Engineer: The target is a START-like domain-containing protein from unclassified Prevotella, possibly a single domain of it: MKKEKITIEHLLSSNSPSIIWDIVGTVHGWACWLADEVTQDQDEITFVWGKVWSHHEIRKAKLISCKNFNAIRIRWEDEEDLEAFVEIKMERTDLTGHYMLIITDFAEPNDMEQLENIWQDNLTRLHQATGL

The starting nanobody, numbered sequentially along its chain, is: QVQLVESGGGLVQAGGSLRLSCAASRSLSIGAAIGWYRQAPGKQRELVADITSRGSTNYADSVKGRFTIARDNAKNTAYLQMNSLKPEDTAVYYCNALLIMLKGSELWGQGTQVTVSS

In silico complex, binder last:
Amino acid sequence: MKKEKITIEHLLSSNSPSIIWDIVGTVHGWACWLADEVTQDQDEITFVWGKVWSHHEIRKAKLISCKNFNAIRIRWEDEEDLEAFVEIKMERTDLTGHYMLIITDFAEPNDMEQLENIWQDNLTRLHQATGL
Amino acid sequence: QVQLVESGGGLVQAGGSLRLSCAASRSLSIGAAIGWYRQAPGKQRELVADITSRGSTNYADSVKGRFTIARDNAKNTAYLQMNSLKPEDTAVYYCNALLIMLKGSELWGQGTQVTVSS
């Protein structure tokens, strides 16, 4: 079944692009709010949910593009829809000087609400863990 | 909000079988890793068996060859088939789900009692 694009926007409370990017645009930063472990070997990024001494899940992604202080795009290695990707982008707003986090992901129509809820929960964790 | 409900526990004689079910209240089609844990009185909770979203399974040494974990994604349910039960298998059994894509997503069921009489 063909996937559809979802876009989630989140206003960030920091005006420091380096602080923001270190948390939302790096594998080290993703370990604070997206997964329990995130590591990278060249263009392969490995995510782990759970603990190695208990049950856990491992998923791998390919780095598609990365522009520092702007956007990082990945594609799951197990993704069957050739047009699907995950992108995390930071963008300064023109009116306030604050930054907006823009997340793009893809889901089958029946999964759209669940995926949006997952991202909202991750964004709540981002705020709780880092203040963003 | 996803809730997990275990069922299938009860009293069984040694050598008997039970099948535990863990039903999720919503679809886990985006992905979840499911684990069965058990806790006997006065003991630490221990992982018994787990299954990844892709179907890979792992078992504690104490249950290998006797227990089998399976999942039916269409029914949002995971199963633990317990064969050749022993009195030391007596415990409360808990289902746990970790949602892929969500850090700290550990969800526990309320547990189901398994009692194996000698």

Analyst: All structures and outcomes here are computed predictions, and real binding may differ.

Engineer: What does I to F at position 30, in the nanobody's CDR1, do?

Analyst: It outperforms the starting design in silico and becomes the reference. Like isoleucine, F30 lies against the target's helical residues D111, Q114, L115 and I118, so the ring probably covers the same patch more fully. Binder L98 also gains contact with target W49.

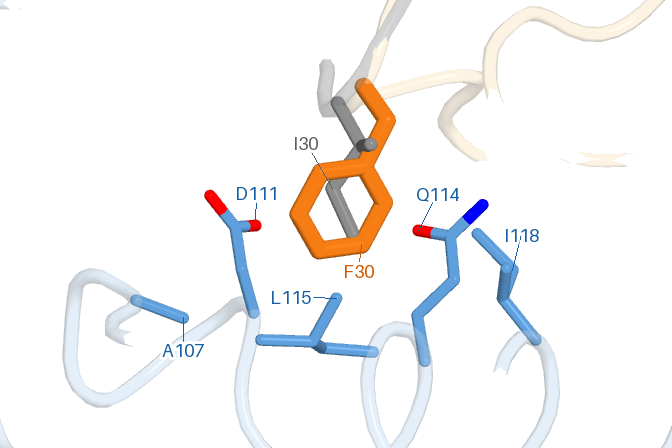
I to F at position 30 near target Q114, L115 and I118, with the old side chain gray, the new orange and the target blue. These views use one predicted model apiece and draw its polar contacts as dashes; the text follows the consensus of the predictions, so the two can differ.

Engineer: What about A to L at position 32, A to S at position 33 and M to Y at position 101?

Analyst: This design outperforms the reference in silico, and all three changes carry forward. In CDR3, Y101 keeps methionine's contacts with target W49, W76 and N122, reaches I118 and hydrogen bonds to R59. In CDR1, S33 bonds to target H55 through its side chain where alanine used its backbone, while L32 makes no lasting contact. This design alone cannot apportion the credit.

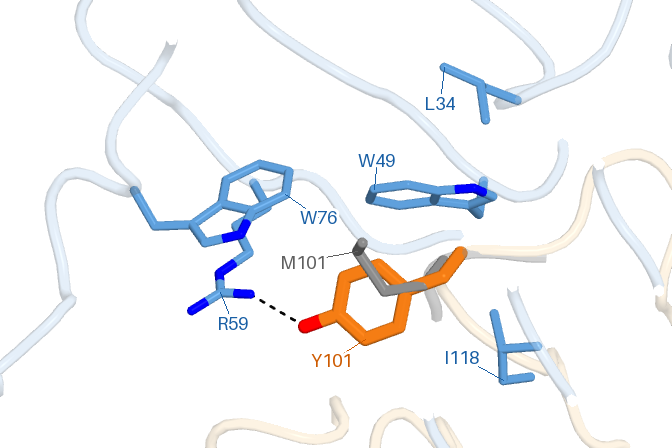
M to Y at position 101, with target W49, R59, W76 and I118.

Engineer: And reverting just Y to M at position 101?

Analyst: That underperforms in silico, so tyrosine stays. Methionine still touches target W49 and W76 but loses R59 and I118. With the change isolated, tyrosine evidently helps, plausibly by pairing a broad ring with a hydrogen-bonding tip.

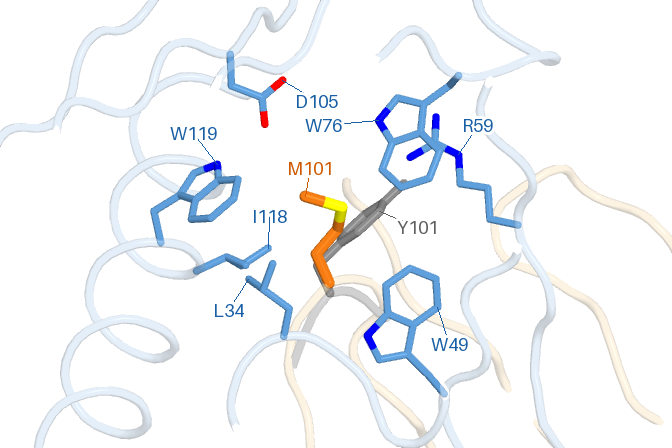
Y to M at position 101, with target W49, R59, W76 and I118.

Engineer: How do I to T at position 34, G to L at position 35 and I to N at position 100 fare?

Analyst: They underperform by a wide margin in silico. Binder I100 rested against target W49 and E57, whereas the polar asparagine only grazes E57. Position 34 remains peripheral, and L35 now presses on target H55 as binder Y37 loses it. Lost hydrophobic contact or crowding could each be responsible.

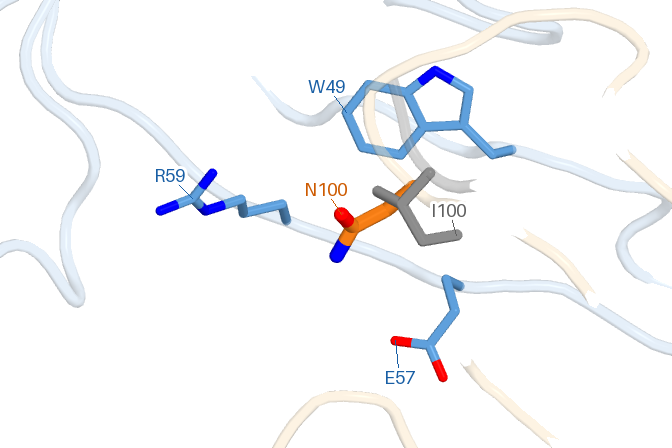
I to N at position 100, with target W49, E57 and R59.

Engineer: What happens with L to K at position 102, in CDR3?

Analyst: In silico, it falls far below the reference. Leucine touched target D121 and N122; lysine forms a salt bridge with D121 but leaves N122, and binder G104 loses its backbone bond to target D36. In this setting, the new charge pair apparently does not make up for those losses.

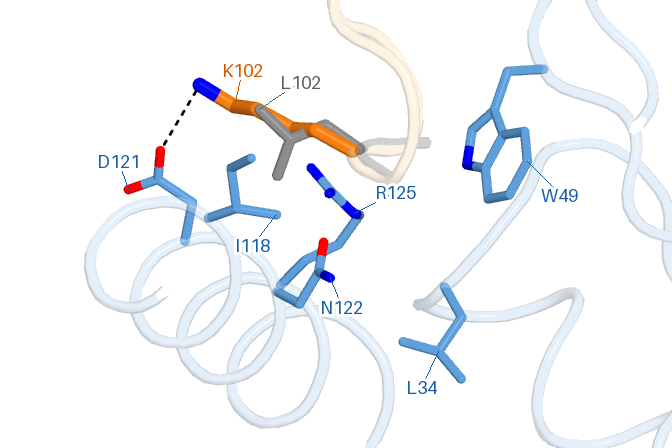
L to K at position 102, with target D121, N122 and R125.

Engineer: Consider S to N at position 33, I to V at position 34 and T to H at position 52.

Analyst: The combination underperforms in silico. N33 touches target H55 without serine's hydrogen bond, V34 drifts out of contact, and H52 in CDR2 meets target E57 as threonine did. The missing bond may matter, but no change is isolated.

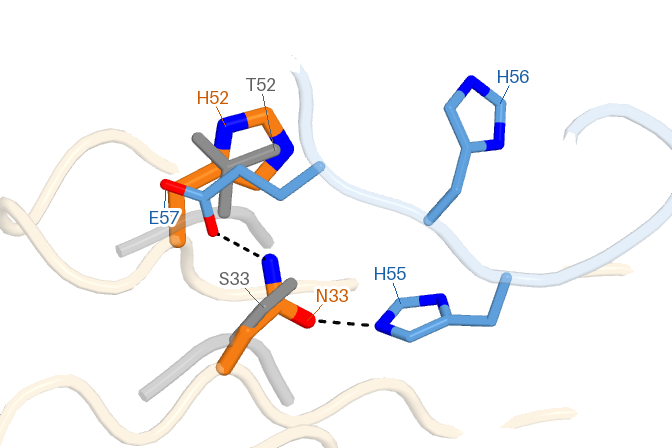
S to N at position 33 and T to H at position 52, with target H55, H56 and E57.

Engineer: What of G to Y at position 35, S to D at position 53 and R to G at position 54?

Analyst: This design underperforms severely in silico, and its placement on the target is too uncertain to read contacts from. In the reference, CDR2's S53 hydrogen bonds to target E57 and R54 forms a salt bridge with target D78. Adding an acid and removing a base plausibly suits that acidic surface poorly, though tyrosine's bulk could also interfere.

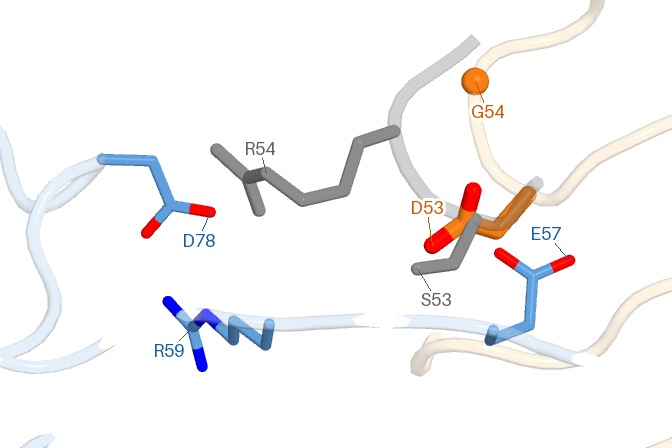
S to D at position 53 and R to G at position 54, with target E57, R59 and D78.

Engineer: Does F to W at position 30 make a difference?

Analyst: It underperforms heavily in silico. Tryptophan touches the same target residues, D111, Q114, L115 and I118, so the contacts do not explain the drop. The larger ring may simply fit less well.

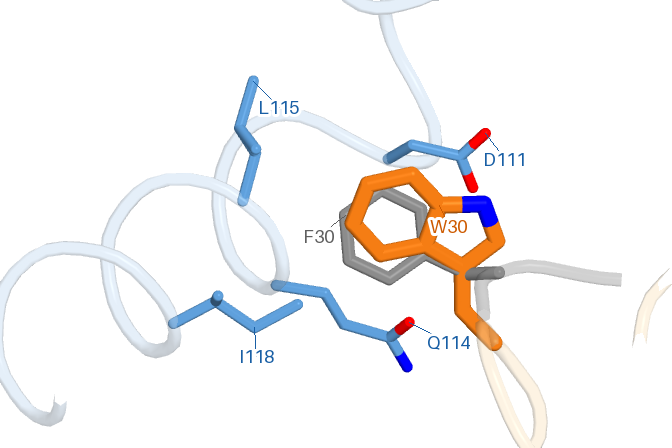
F to W at position 30, with target D111, Q114, L115 and I118.

Engineer: And T to V at position 52?

Analyst: Valine underperforms threonine in silico. Both sit against target E57, although binder L47 loses contact with target S54. The two are similar in shape, so threonine's hydroxyl may suit these polar surroundings better.

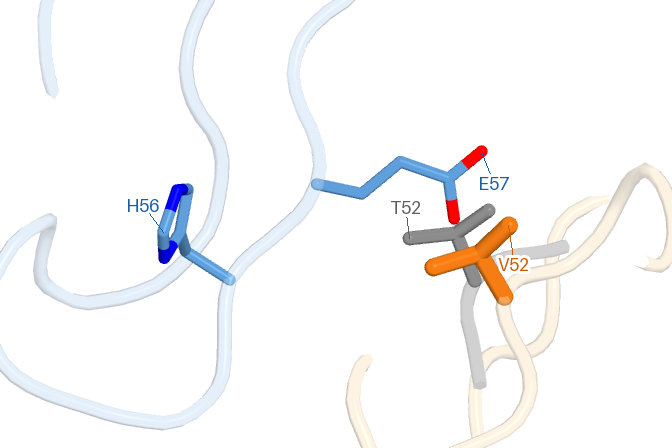
T to V at position 52, with target H56 and E57.

Engineer: How about T to R at position 52?

Analyst: In silico, arginine underperforms too. It keeps the contact with target E57 and adds a hydrogen bond to the backbone of H56, which leaves the decline unexplained. The site may prefer a side chain that is both small and polar.

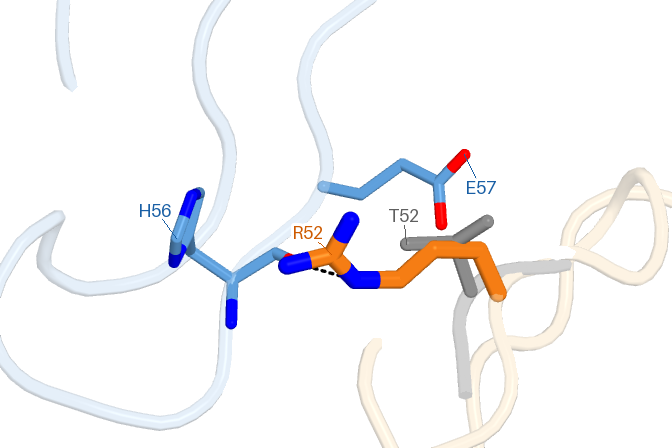
T to R at position 52, with target H56 and E57.

Engineer: What comes of G to L at position 31, S to R at position 56 and L to K at position 102?

Analyst: Together they outperform the reference in silico and replace it. Positions 31 and 56 had no stable contact; now L31 meets target I118 and R56 hydrogen bonds to the backbone of target I58. K102 sits differently than before, bonding backbone to backbone with target L34 and lying against R125 despite their like charges. Since lysine alone fared badly, the gain seems to depend on one or both of its companions.

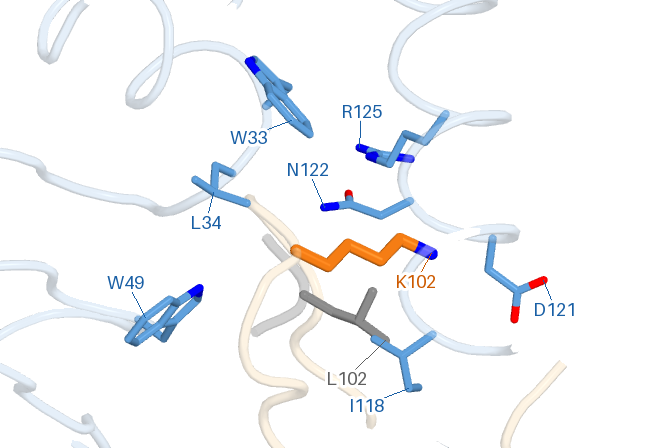
L to K at position 102, with target L34, D121, N122 and R125.

Engineer: What about F to L at position 30, S to A at position 33 and Y to M at position 101?

Analyst: The result underperforms sharply in silico. In the current reference, Y101 nestles among target L34, W76, L115, I118 and W119 and hydrogen bonds to W76 and D105. Methionine loses those bonds, along with L115 and I118. L30 gives up target D111, and A33 has no hydroxyl for target H55. Each change undoes something from an earlier gain, so the cost may be shared.

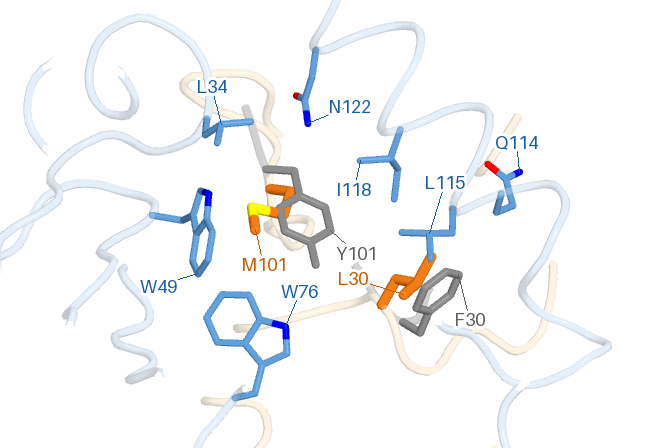
Y to M at position 101 and F to L at position 30, with target W76, Q114, L115 and I118.

Engineer: Take L to F at position 28, F to H at position 30 and Y to L at position 101.

Analyst: That design greatly underperforms in silico. Position 28 loses target I118, and H30 only skims target E108 and D111. L101 touches target W49 and W76 but cannot make tyrosine's side-chain hydrogen bonds. All three retreat from the helix carrying L115 and I118, a likely reason for the drop.

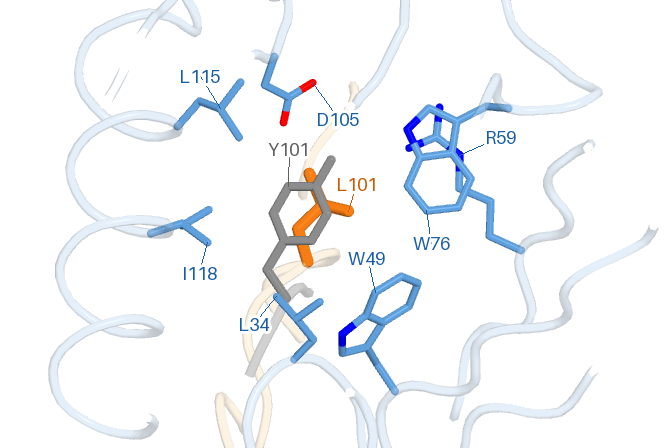
Y to L at position 101, with target W49, W76, D105 and I118.

Engineer: What does N to D at position 96, at the base of CDR3, do?

Analyst: Aspartate outperforms asparagine in silico, giving a new reference. Both hydrogen bond to target H55, and a carboxylate may be the better partner for histidine. CDR1 also shifts: binder S27 and S29 gain bonds to target D111, while R26 loses its salt bridge to target D121 and L31 leaves target I118. The benefit therefore need not be local.

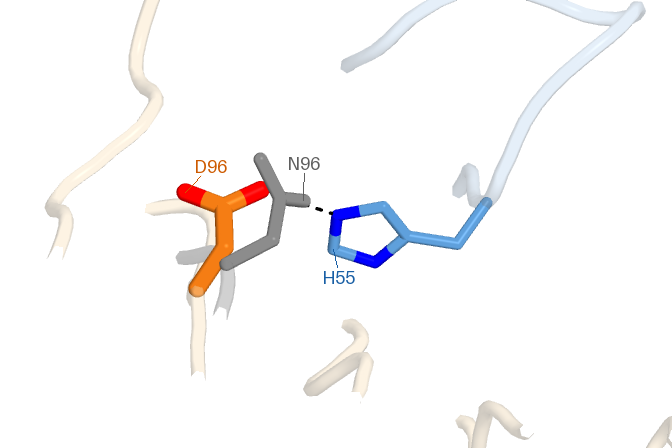
N to D at position 96, with target H55.

Engineer: And F to R at position 30, L to I at position 99 and Y to T at position 101?

Analyst: In silico, these underperform by a long way. R30 trades the ring's whole helical patch for a salt bridge with target E108. The short T101 touches target W49 and keeps the backbone bond to N122, but loses tyrosine's other contacts. Position 99 meets target I118 either way, so the missing aromatics are the likelier cause.

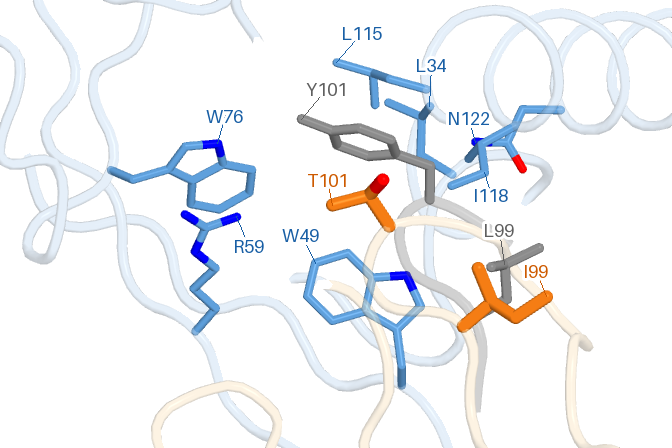
Y to T at position 101 and L to I at position 99, with target W49, W76 and I118.

Engineer: How do F to H at position 30, I to P at position 34 and Y to F at position 101 compare?

Analyst: They underperform the reference in silico. H30 hydrogen bonds to target D111 but leaves L115 and I118, and position 34 still only brushes target H55. F101 lies against target W49 and W76, without tyrosine's bonds to W76 and D105. That suggests the hydroxyl matters, though the other changes cloud the comparison.

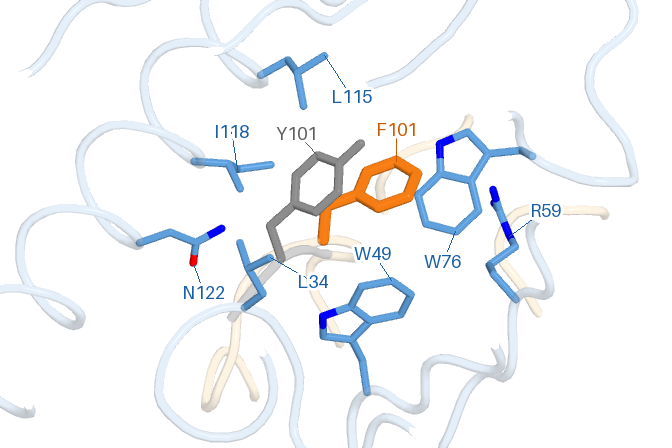
Y to F at position 101, with target W49, W76, L115 and I118.

Engineer: What happens with L to Y at position 32?

Analyst: Tyrosine underperforms here in silico. L32 has by now settled against target W49 and E57, whereas Y32 merely grazes target Q114, and binder S27 and S29 lose their bonds to target D111. The ring may be too bulky for leucine's place.

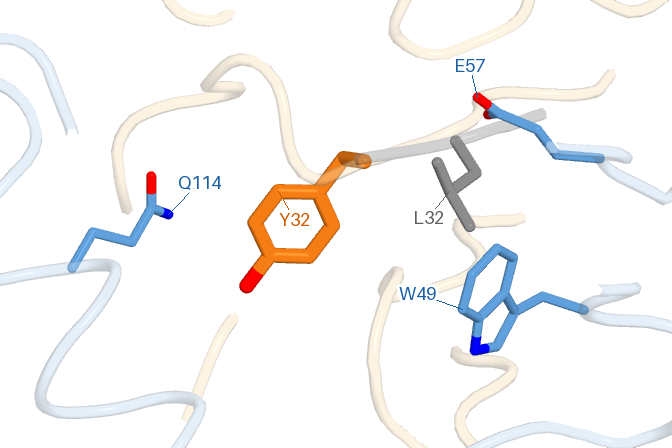
L to Y at position 32, with target W49, E57 and Q114.

Engineer: And F to W at position 30 on the current reference?

Analyst: Again it underperforms markedly in silico. W30 keeps target D111 and L115 but loses Q114 and I118, and binder S27 and S29 lose their hydrogen bonds to that helix. Both tryptophan designs are consistent with a size limit here.

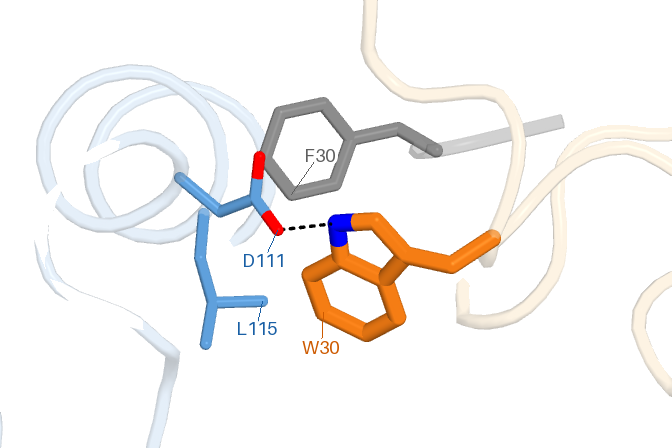
F to W at position 30, with target D111 and L115 and the old binder overlaid on the new pose.

Engineer: Which design comes out best overall?

Analyst: The one made by N to D at position 96, which far outperforms the start in silico and has a confidently predicted interface. It carries F30, L31, L32, S33, R56, D96, Y101 and K102: QVQLVESGGGLVQAGGSLRLSCAASRSLSFLLSIGWYRQAPGKQRELVADITSRGRTNYADSVKGRFTIARDNAKNTAYLQMNSLKPEDTAVYYCDALLIYKKGSELWGQGTQVTVSS

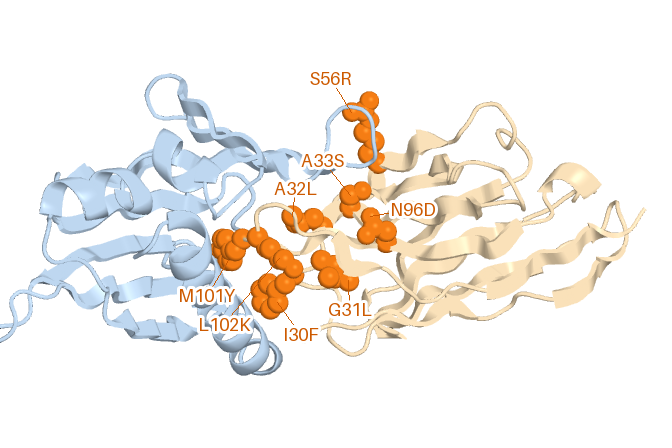
The whole final complex, target pale blue and binder pale orange, with side chains that differ from the start as orange spheres.

Engineer: What does this target want from a binder?

Analyst: The predictions favor two aromatic anchors. Binder Y101 sets its ring among target W76, L115, I118 and W119, with its hydroxyl toward D105, while F30 covers the helix from D111 to I118. Aliphatic side chains at binder positions 32, 98 and 100 suit target W49.

Around target H55, the favored hydrogen-bonding partners are binder S33 and D96. Binder T52, S53 and R54 suit the acidic surface at target E57 and D78. Binder residues 102 to 104 bond along the target loop leading to D36, but K102 is favored only in the design that also brought L31 and R56.

The predictions argue against tryptophan at position 30, tyrosine at 32, valine or arginine at 52 and replacing Y101. Designs that trade hydrophobic contact for a salt bridge, or add bulk at 35, also fare poorly, though mostly alongside other changes.